Side-chain replacements in a minibinder against a DUF5713 protein

The target is a DUF5713 family protein from Gammaproteobacteria, or possibly one domain of it. The site is a largely helical surface with adjoining loops, where charged and nonpolar side chains lie close together.

Target sequence: MYKSLLVLLMALVLFGCGPEKIQLSNTKINEYKFLEEMYNDSYFPNHLVDKGRNILLKLCLSIEKEKPSTTEDVYILTRKATIEFNELANEFGNANSEIETAARENIARDIGFILNAYNYEFNIESAISTREW

Starting minibinder, 75 residues: SEEKIREIKKKNREAEADILALYDRIREISGGANSPLAKEVKERIKEIFEKEDNESDEELYEIKEEFYEELKKLV

This is the structural model for those sequences.
């Protein structure tokens, strides 16, 4: 029993770290520096900006996996990513930071970049209409 | 009033977030995004998005709350 649990924990670690790197095939996405302005500004703690980048990479993975066929289909995914940023905004607040105007513009621009890279037509306000930031 | 407008828009966003979370759970329990149930729920969400330009915030909120209660029964 105890040895089986250790094997399970090792499998979870290996499984958790591998899939995201291997499954993103869009070369524009792989070459893009997400949240670059936030990373370059010490007002935003890097470990929280890392969480924001992971939200955006998860959005890309979902697009590649699900291949949304219409604009409304892709809004389901971008609005979910936007809600995750709502939750992350609370973490910035707790770290004496904030998703303020510059961060807001960087996140919106990068979501727009993702949608352009996957060839979706979109209205950015519709894509992120669930934002509270 | 301006305060009432902000309140109903907030309720709308919260109801939509709850719907999207339940959609994720439905996908998990029904066997994925391509299951008949998950596809039906997705199409109804898209119908709500199509109404955003034509319905008042109050009507949209009522539609979302009713749909949310329906989805809760599936999880």
């Amino acid at each position: 029993m105890y040895k089986s649990l250790l094997v399970l924990l090792m499998a979870l670690v290996l499984f958790g770290c591998g899939p995201e790197k291997i499954q993103l095939s869009n070369t524009k996405i792989n070459e893009y520096k997400f949240l670059e302005e936030m990373y370059n500004d010490s007002y935003f703690p890097n470990h929280l900006v890392d969480k924001g980048r992971n939200i955006l990479l998860k959005l890309c993975l979902s697009i590649e996996k699900e291949k949304p066929s219409t604009t409304e289909d892709v809004y389901i995914l971008t609005r979910k990513a936007t809600i995750e940023f709502n939750e992350l905004a609370n973490e910035f607040g707790n770290a004496n930071s904030e998703i303020e105007t510059a961060a807001r513009e960087n996140i919106a621009r990068d979501i727009g970049f993702i949608l352009n890279a996957y060839n979706y037509e979109f209205n950015i306000e519709s894509a992120i209409s669930t934002r509270e930031w | 009033s301006e305060e009432k407008i902000r309140e109903i828009k907030k309720k709308n966003r919260e109801a939509e977030a709850d719907i999207l979370a339940l959609y994720d759970r439905i996908r998990e329990i029904s066997g994925g995004a391509n299951s008949p149930l998950a596809k039906e729920v997705k199409e109804r969400i898209k119908e709500i998005f199509e109404k955003e330009d034509n319905e008042s915030d109050e009507e949209l909120y009522e539609i979302k709350e009713e749909f949310y209660e329906e989805l809760k029964k599936l999880v």

The binder's first helix faces the target's Arg79, Lys80 and Ile83 and the loop bearing Thr130 and Glu132. Its second helix meets the target's Glu72, Asp73, Tyr75, Ile76 and Arg79. All structures and binding outcomes here are predicted rather than measured. Each candidate is built from, and compared with, the best design so far, called the template.

The first candidate combines Arg27Ala in the first helix with Pro36Ser in the second, and computed binding goes down. Arg27 forms a salt bridge, a close pairing of opposite charges, with the target's Glu66, although it also lies near the positive Lys80. Alanine keeps no steady contact, while the binder's Ala33 now meets Glu66. Position 36 has no lasting target contact in either form. The lost bridge is a plausible cause, but the two replacements cannot be separated.

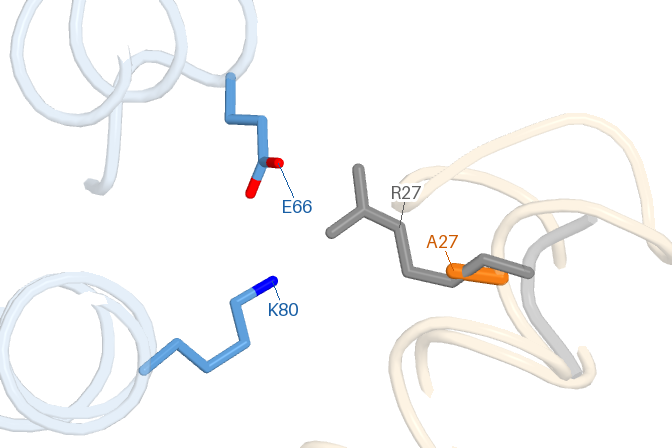
Arg27Ala near target Glu66 and Lys80, with the old side chain gray, the new one orange and target residues blue. The close-ups each come from a single predicted structure, whose polar contacts are dashed; the description keeps to bonds found in a majority of the models.

With Glu16Met, in the first helix, computed binding drops sharply. Glu16 pairs with the target's Arg79 and rests against its Thr130. Methionine has similar reach but no charge, and the binder can no longer be placed reliably, which suggests that the charge matters.

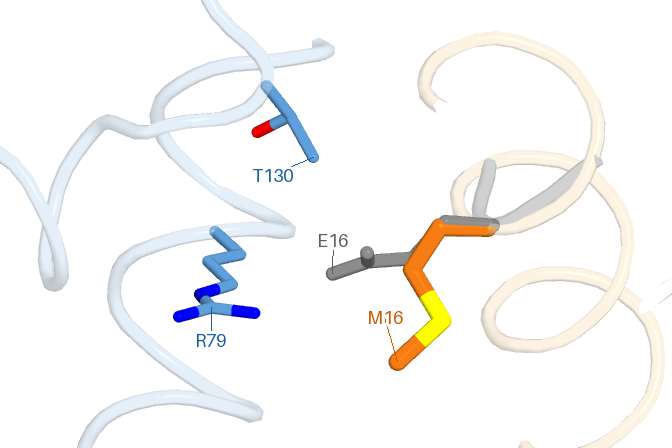
Glu16Met laid onto the template's pose, beside target Arg79 and Thr130.

Asn34Asp, in a binder loop, raises computed binding and enters the template. It turns a neutral amide into a negative group of similar size. Neither residue touches the target consistently, so the contacts do not explain the gain.

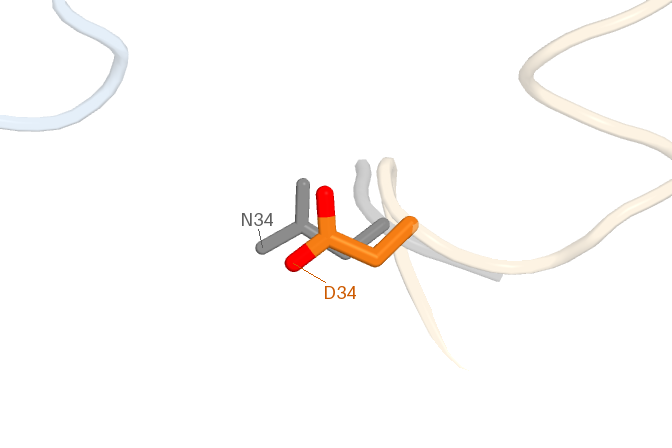
Asn34Asp, with no target residue near enough to draw.

Next come Lys39Gln and Glu50Arg, both in the second helix, and computed binding goes up. Glu50 holds a negative charge near the target's Glu72, whereas arginine lies against that residue and forms a salt bridge. The binder's Phe49 loses its own contact with Glu72, and position 39 has no steady partner before or after. Turning repulsion into attraction is a likely explanation, though neither replacement is tested alone. Both are carried forward.

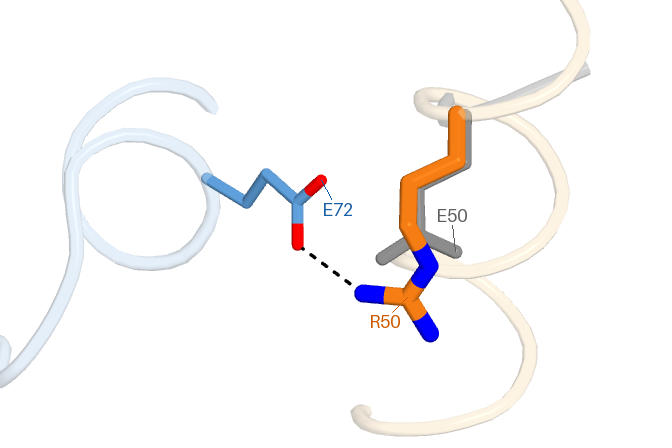
Glu50Arg beside target Glu72.

Phe49Trp, in the second helix, sends computed binding far down. Both rings sit against the target's Tyr75, Ile76 and Arg79, so the partners alone do not account for the loss. Tryptophan's larger double ring may fit the space poorly.

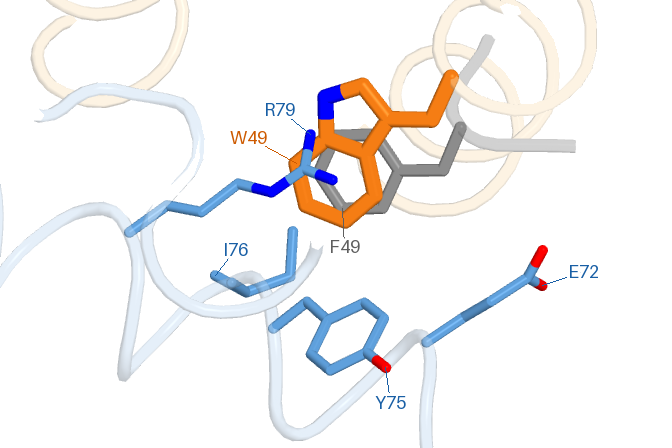
Phe49Trp among target Glu72, Tyr75, Ile76 and Arg79.

At the same position, Phe49Asp lowers computed binding greatly. No dependable bound arrangement emerges. An acid might seem a natural partner for the target's Arg79, but short, charged aspartate probably cannot replace the ring's broad contact with that residue, Tyr75 and Ile76.

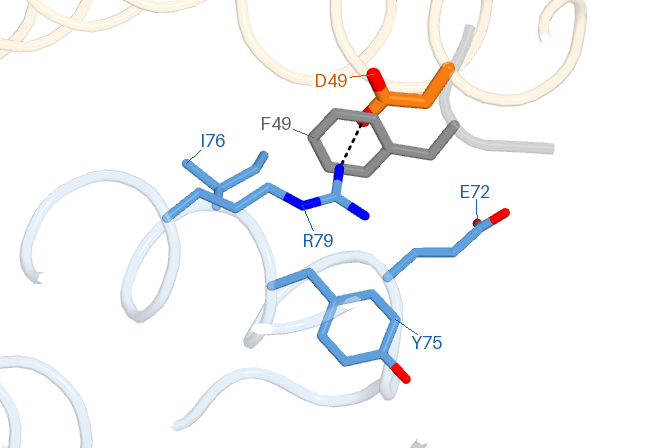
Phe49Asp with target Glu72, Tyr75, Ile76 and Arg79.

When Glu16Gln is paired with Glu52Phe, computed binding falls steeply. In the template, these glutamates reach from separate helices to form salt bridges with the target's Arg79. The candidate removes both charges, and its position on the target becomes uncertain. Arg79 appears to need acidic partners, although the share of each replacement is unknown.

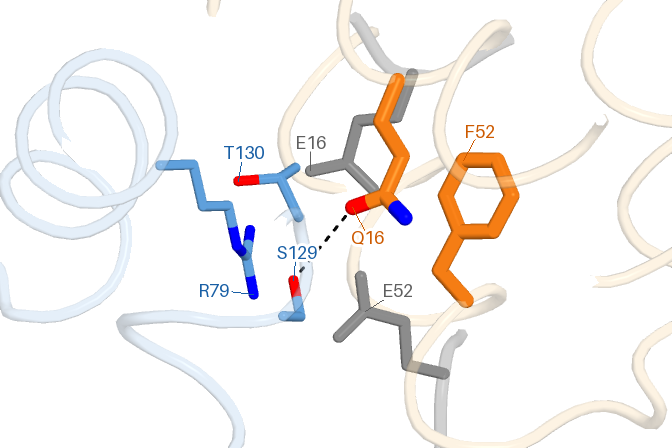
Glu16Gln and Glu52Phe around target Arg79, Ser129 and Thr130.

Glu16Tyr takes computed binding down by a wide margin. Tyrosine still touches the target's Thr130 and reaches Ile83, but the bridge to Arg79 is gone. Other contacts shift too: the binder's Arg13 leaves target Thr130 and gains a bridge to Glu132, while the binder's Phe49 loses target Tyr75. The new contacts seem a poor trade for the original charge pair.

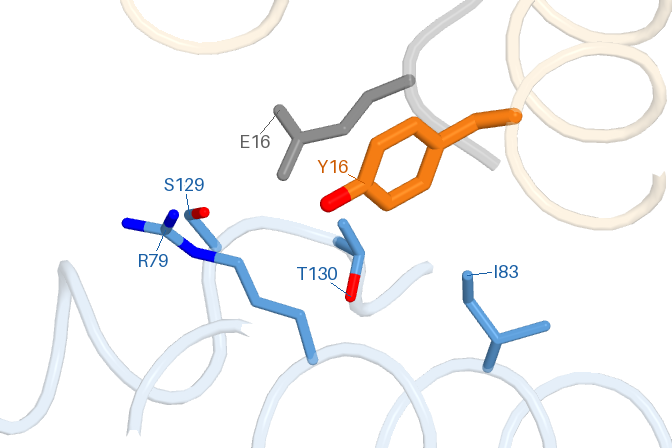
Glu16Tyr near target Arg79, Ile83, Ser129 and Thr130.

The next candidate carries Ile45Met in the second helix, and computed binding is much lower. Either side chain touches the target's Ile76, but with methionine the binder's Phe49 loses target Tyr75 and Ile76, and the binder's Lys46 fits less closely against target Asp73. Closer contact between binder Asp24 and target Lys80 does not compensate. Compact, branched isoleucine may seat this helix better than a longer, flexible chain does.

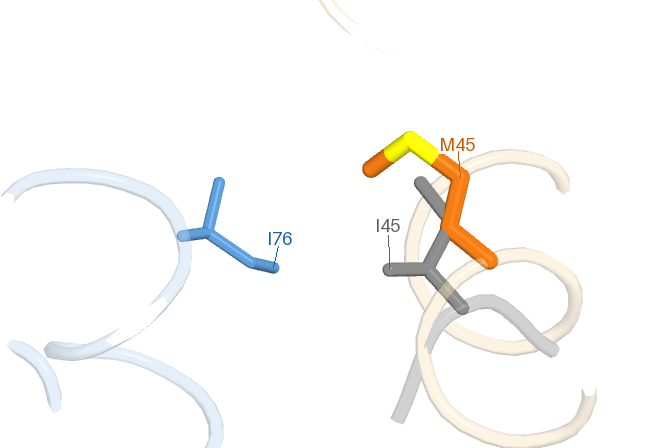
Ile45Met beside target Ile76.

Together, Asp24Glu and Arg27Val in the first helix cut computed binding heavily. Glutamate preserves the bridge to the target's Lys80 and adds close contact with it, while valine gives up the bridge to the target's Glu66. This echoes the earlier candidate lacking Arg27, but each includes another replacement, so the value of that arginine remains an inference.

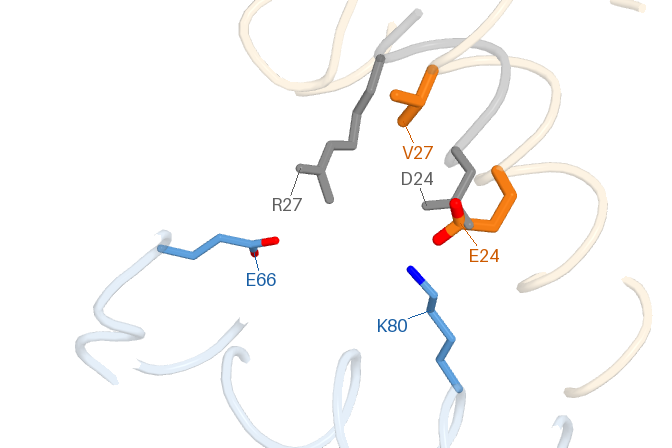
Asp24Glu and Arg27Val with target Glu66 and Lys80.

Glu16Arg brings a large fall in computed binding. It puts a positive charge where glutamate pairs with the target's positive Arg79, and no convincing complex is predicted. Repulsion may contribute, but the simplest reading is that arginine, like methionine, glutamine and tyrosine, lacks the negative charge that suits this position.

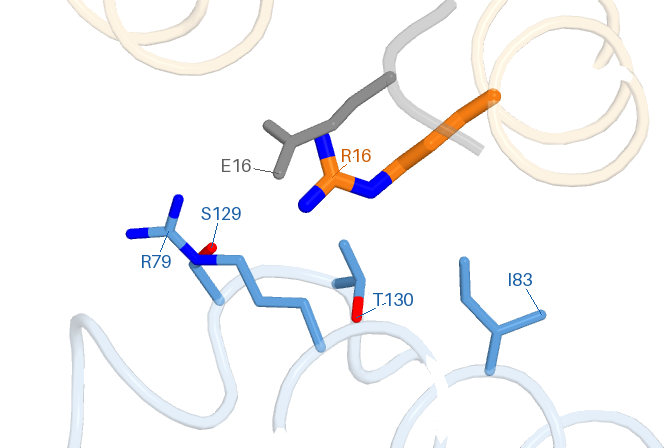
Glu16Arg near target Arg79, Ile83, Ser129 and Thr130.

With Phe49Tyr, computed binding goes up, and the candidate becomes the template. Tyrosine keeps the ring's contacts with the target's Tyr75, Ile76 and Arg79 and extends to Glu72. The binder's Arg13 also gains a salt bridge to target Glu132. A single aromatic ring seems to fit where tryptophan and aspartate do not, and the added hydroxyl may suit the polar edge of the patch.

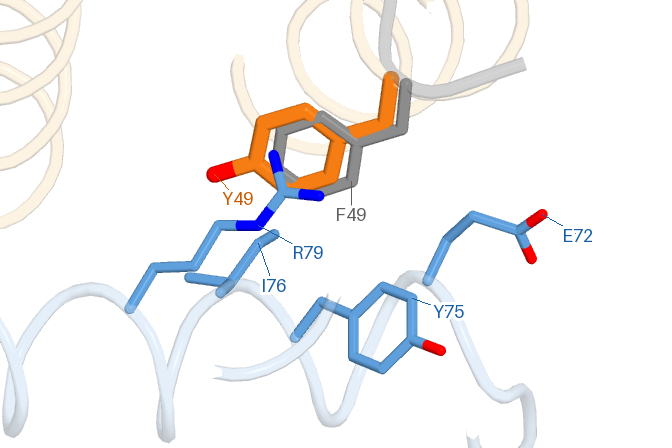
Phe49Tyr among target Glu72, Tyr75, Ile76 and Arg79.

Glu52Pro, in the second helix, drives computed binding sharply down. The acid that pairs with the target's Arg79 is removed, and the binder finds no reliable placement. Proline also lacks the backbone hydrogen used in helical hydrogen bonds, so lost charge, a disturbed helix or both could be responsible.

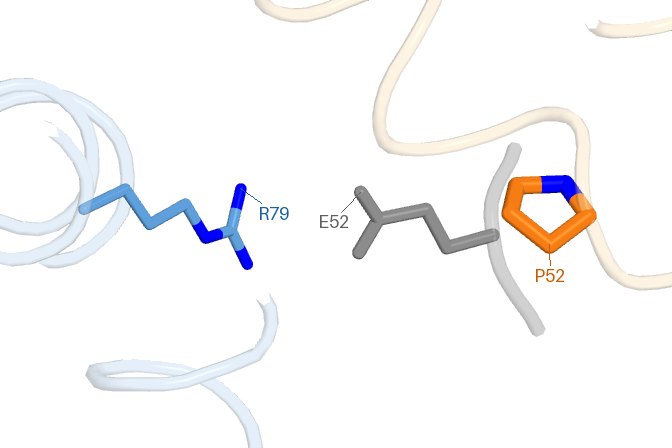
Glu52Pro beside target Arg79.

After Ala17Leu in the first helix, computed binding is far below the template's. Leucine touches the target's Ile83 as alanine does, but among other shifts, the binder's Arg13 and Glu16 trade contact with target Thr130 for Ile83. The extra bulk probably changes how the helix lies against the target's loop.

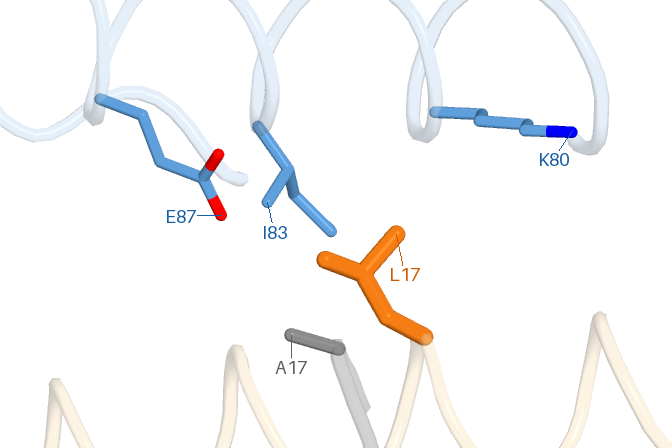
Ala17Leu near target Lys80, Ile83 and Glu87.

Combining Leu20Tyr with Lys42Asn makes computed binding drop a long way. In the template, Leu20 on the first helix leans on the target's Lys80, while Lys42 on the second bridges to the target's Asp73 and touches Ile76. The candidate's bound position is unresolved. Tyrosine may crowd the interface, and short, neutral asparagine cannot form the salt bridge, but neither effect is isolated.

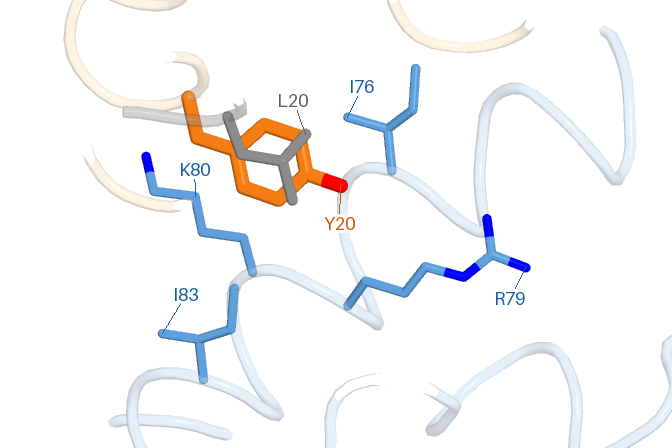
Leu20Tyr with target Ile76, Arg79, Lys80 and Ile83.

Tyr23Met comes with Glu52Arg, and computed binding goes down steeply. The first replacement removes a first-helix ring that covers the target's Ile76, and the second reverses a charge paired with the target's Arg79. No trustworthy complex results. The loss agrees with the other candidates lacking Glu52, though removing Tyr23 may also matter.

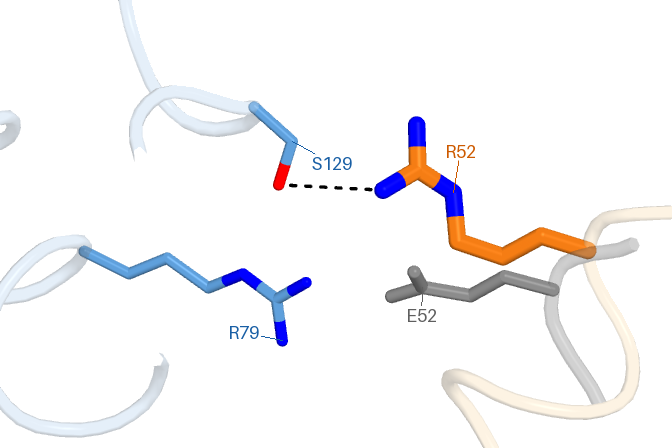
Glu52Arg near target Arg79 and Ser129.

The best design overall carries Asn34Asp, Lys39Gln, Phe49Tyr and Glu50Arg. Its computed binding is far above that of the start, and its interface is predicted with confidence. In this model Arg50 still touches the target's Glu72, although their salt bridge no longer appears.

Final sequence: SEEKIREIKKKNREAEADILALYDRIREISGGADSPLAQEVKERIKEIYRKEDNESDEELYEIKEEFYEELKKLV

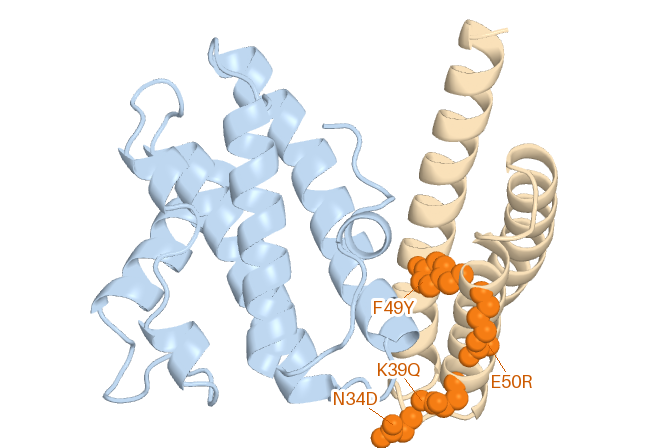
The whole final complex, with the target pale blue, the binder pale orange and the side chains changed from the start shown as orange spheres.

Against this target, the predictions favor acidic side chains at binder positions 16 and 52, facing the target's Arg79, with the clearest evidence for Glu16. Beside them they favor a closely fitted nonpolar patch: isoleucine at 45 against target Ile76, a single aromatic ring at 49, preferably tyrosine, and a small alanine at 17 against target Ile83. The binder's Leu20 and Tyr23 add to this surface, though they are tested only in paired replacements.

Around that center, the favored design matches charges, setting binder Arg13 against target Glu132, Asp24 against Lys80, Arg27 against Glu66, Lys42 and Lys46 against Asp73, and Arg50 near Glu72. None of these pairs is tested in isolation. Aspartate at binder position 34 also helps computed binding, for no reason visible in the contacts. The predictions disfavor removing or reversing the acids facing the target's Arg79, placing proline at 52, and swapping in longer or bulkier side chains such as leucine at 17, methionine at 45 or tryptophan at 49, even when these touch the same target residues.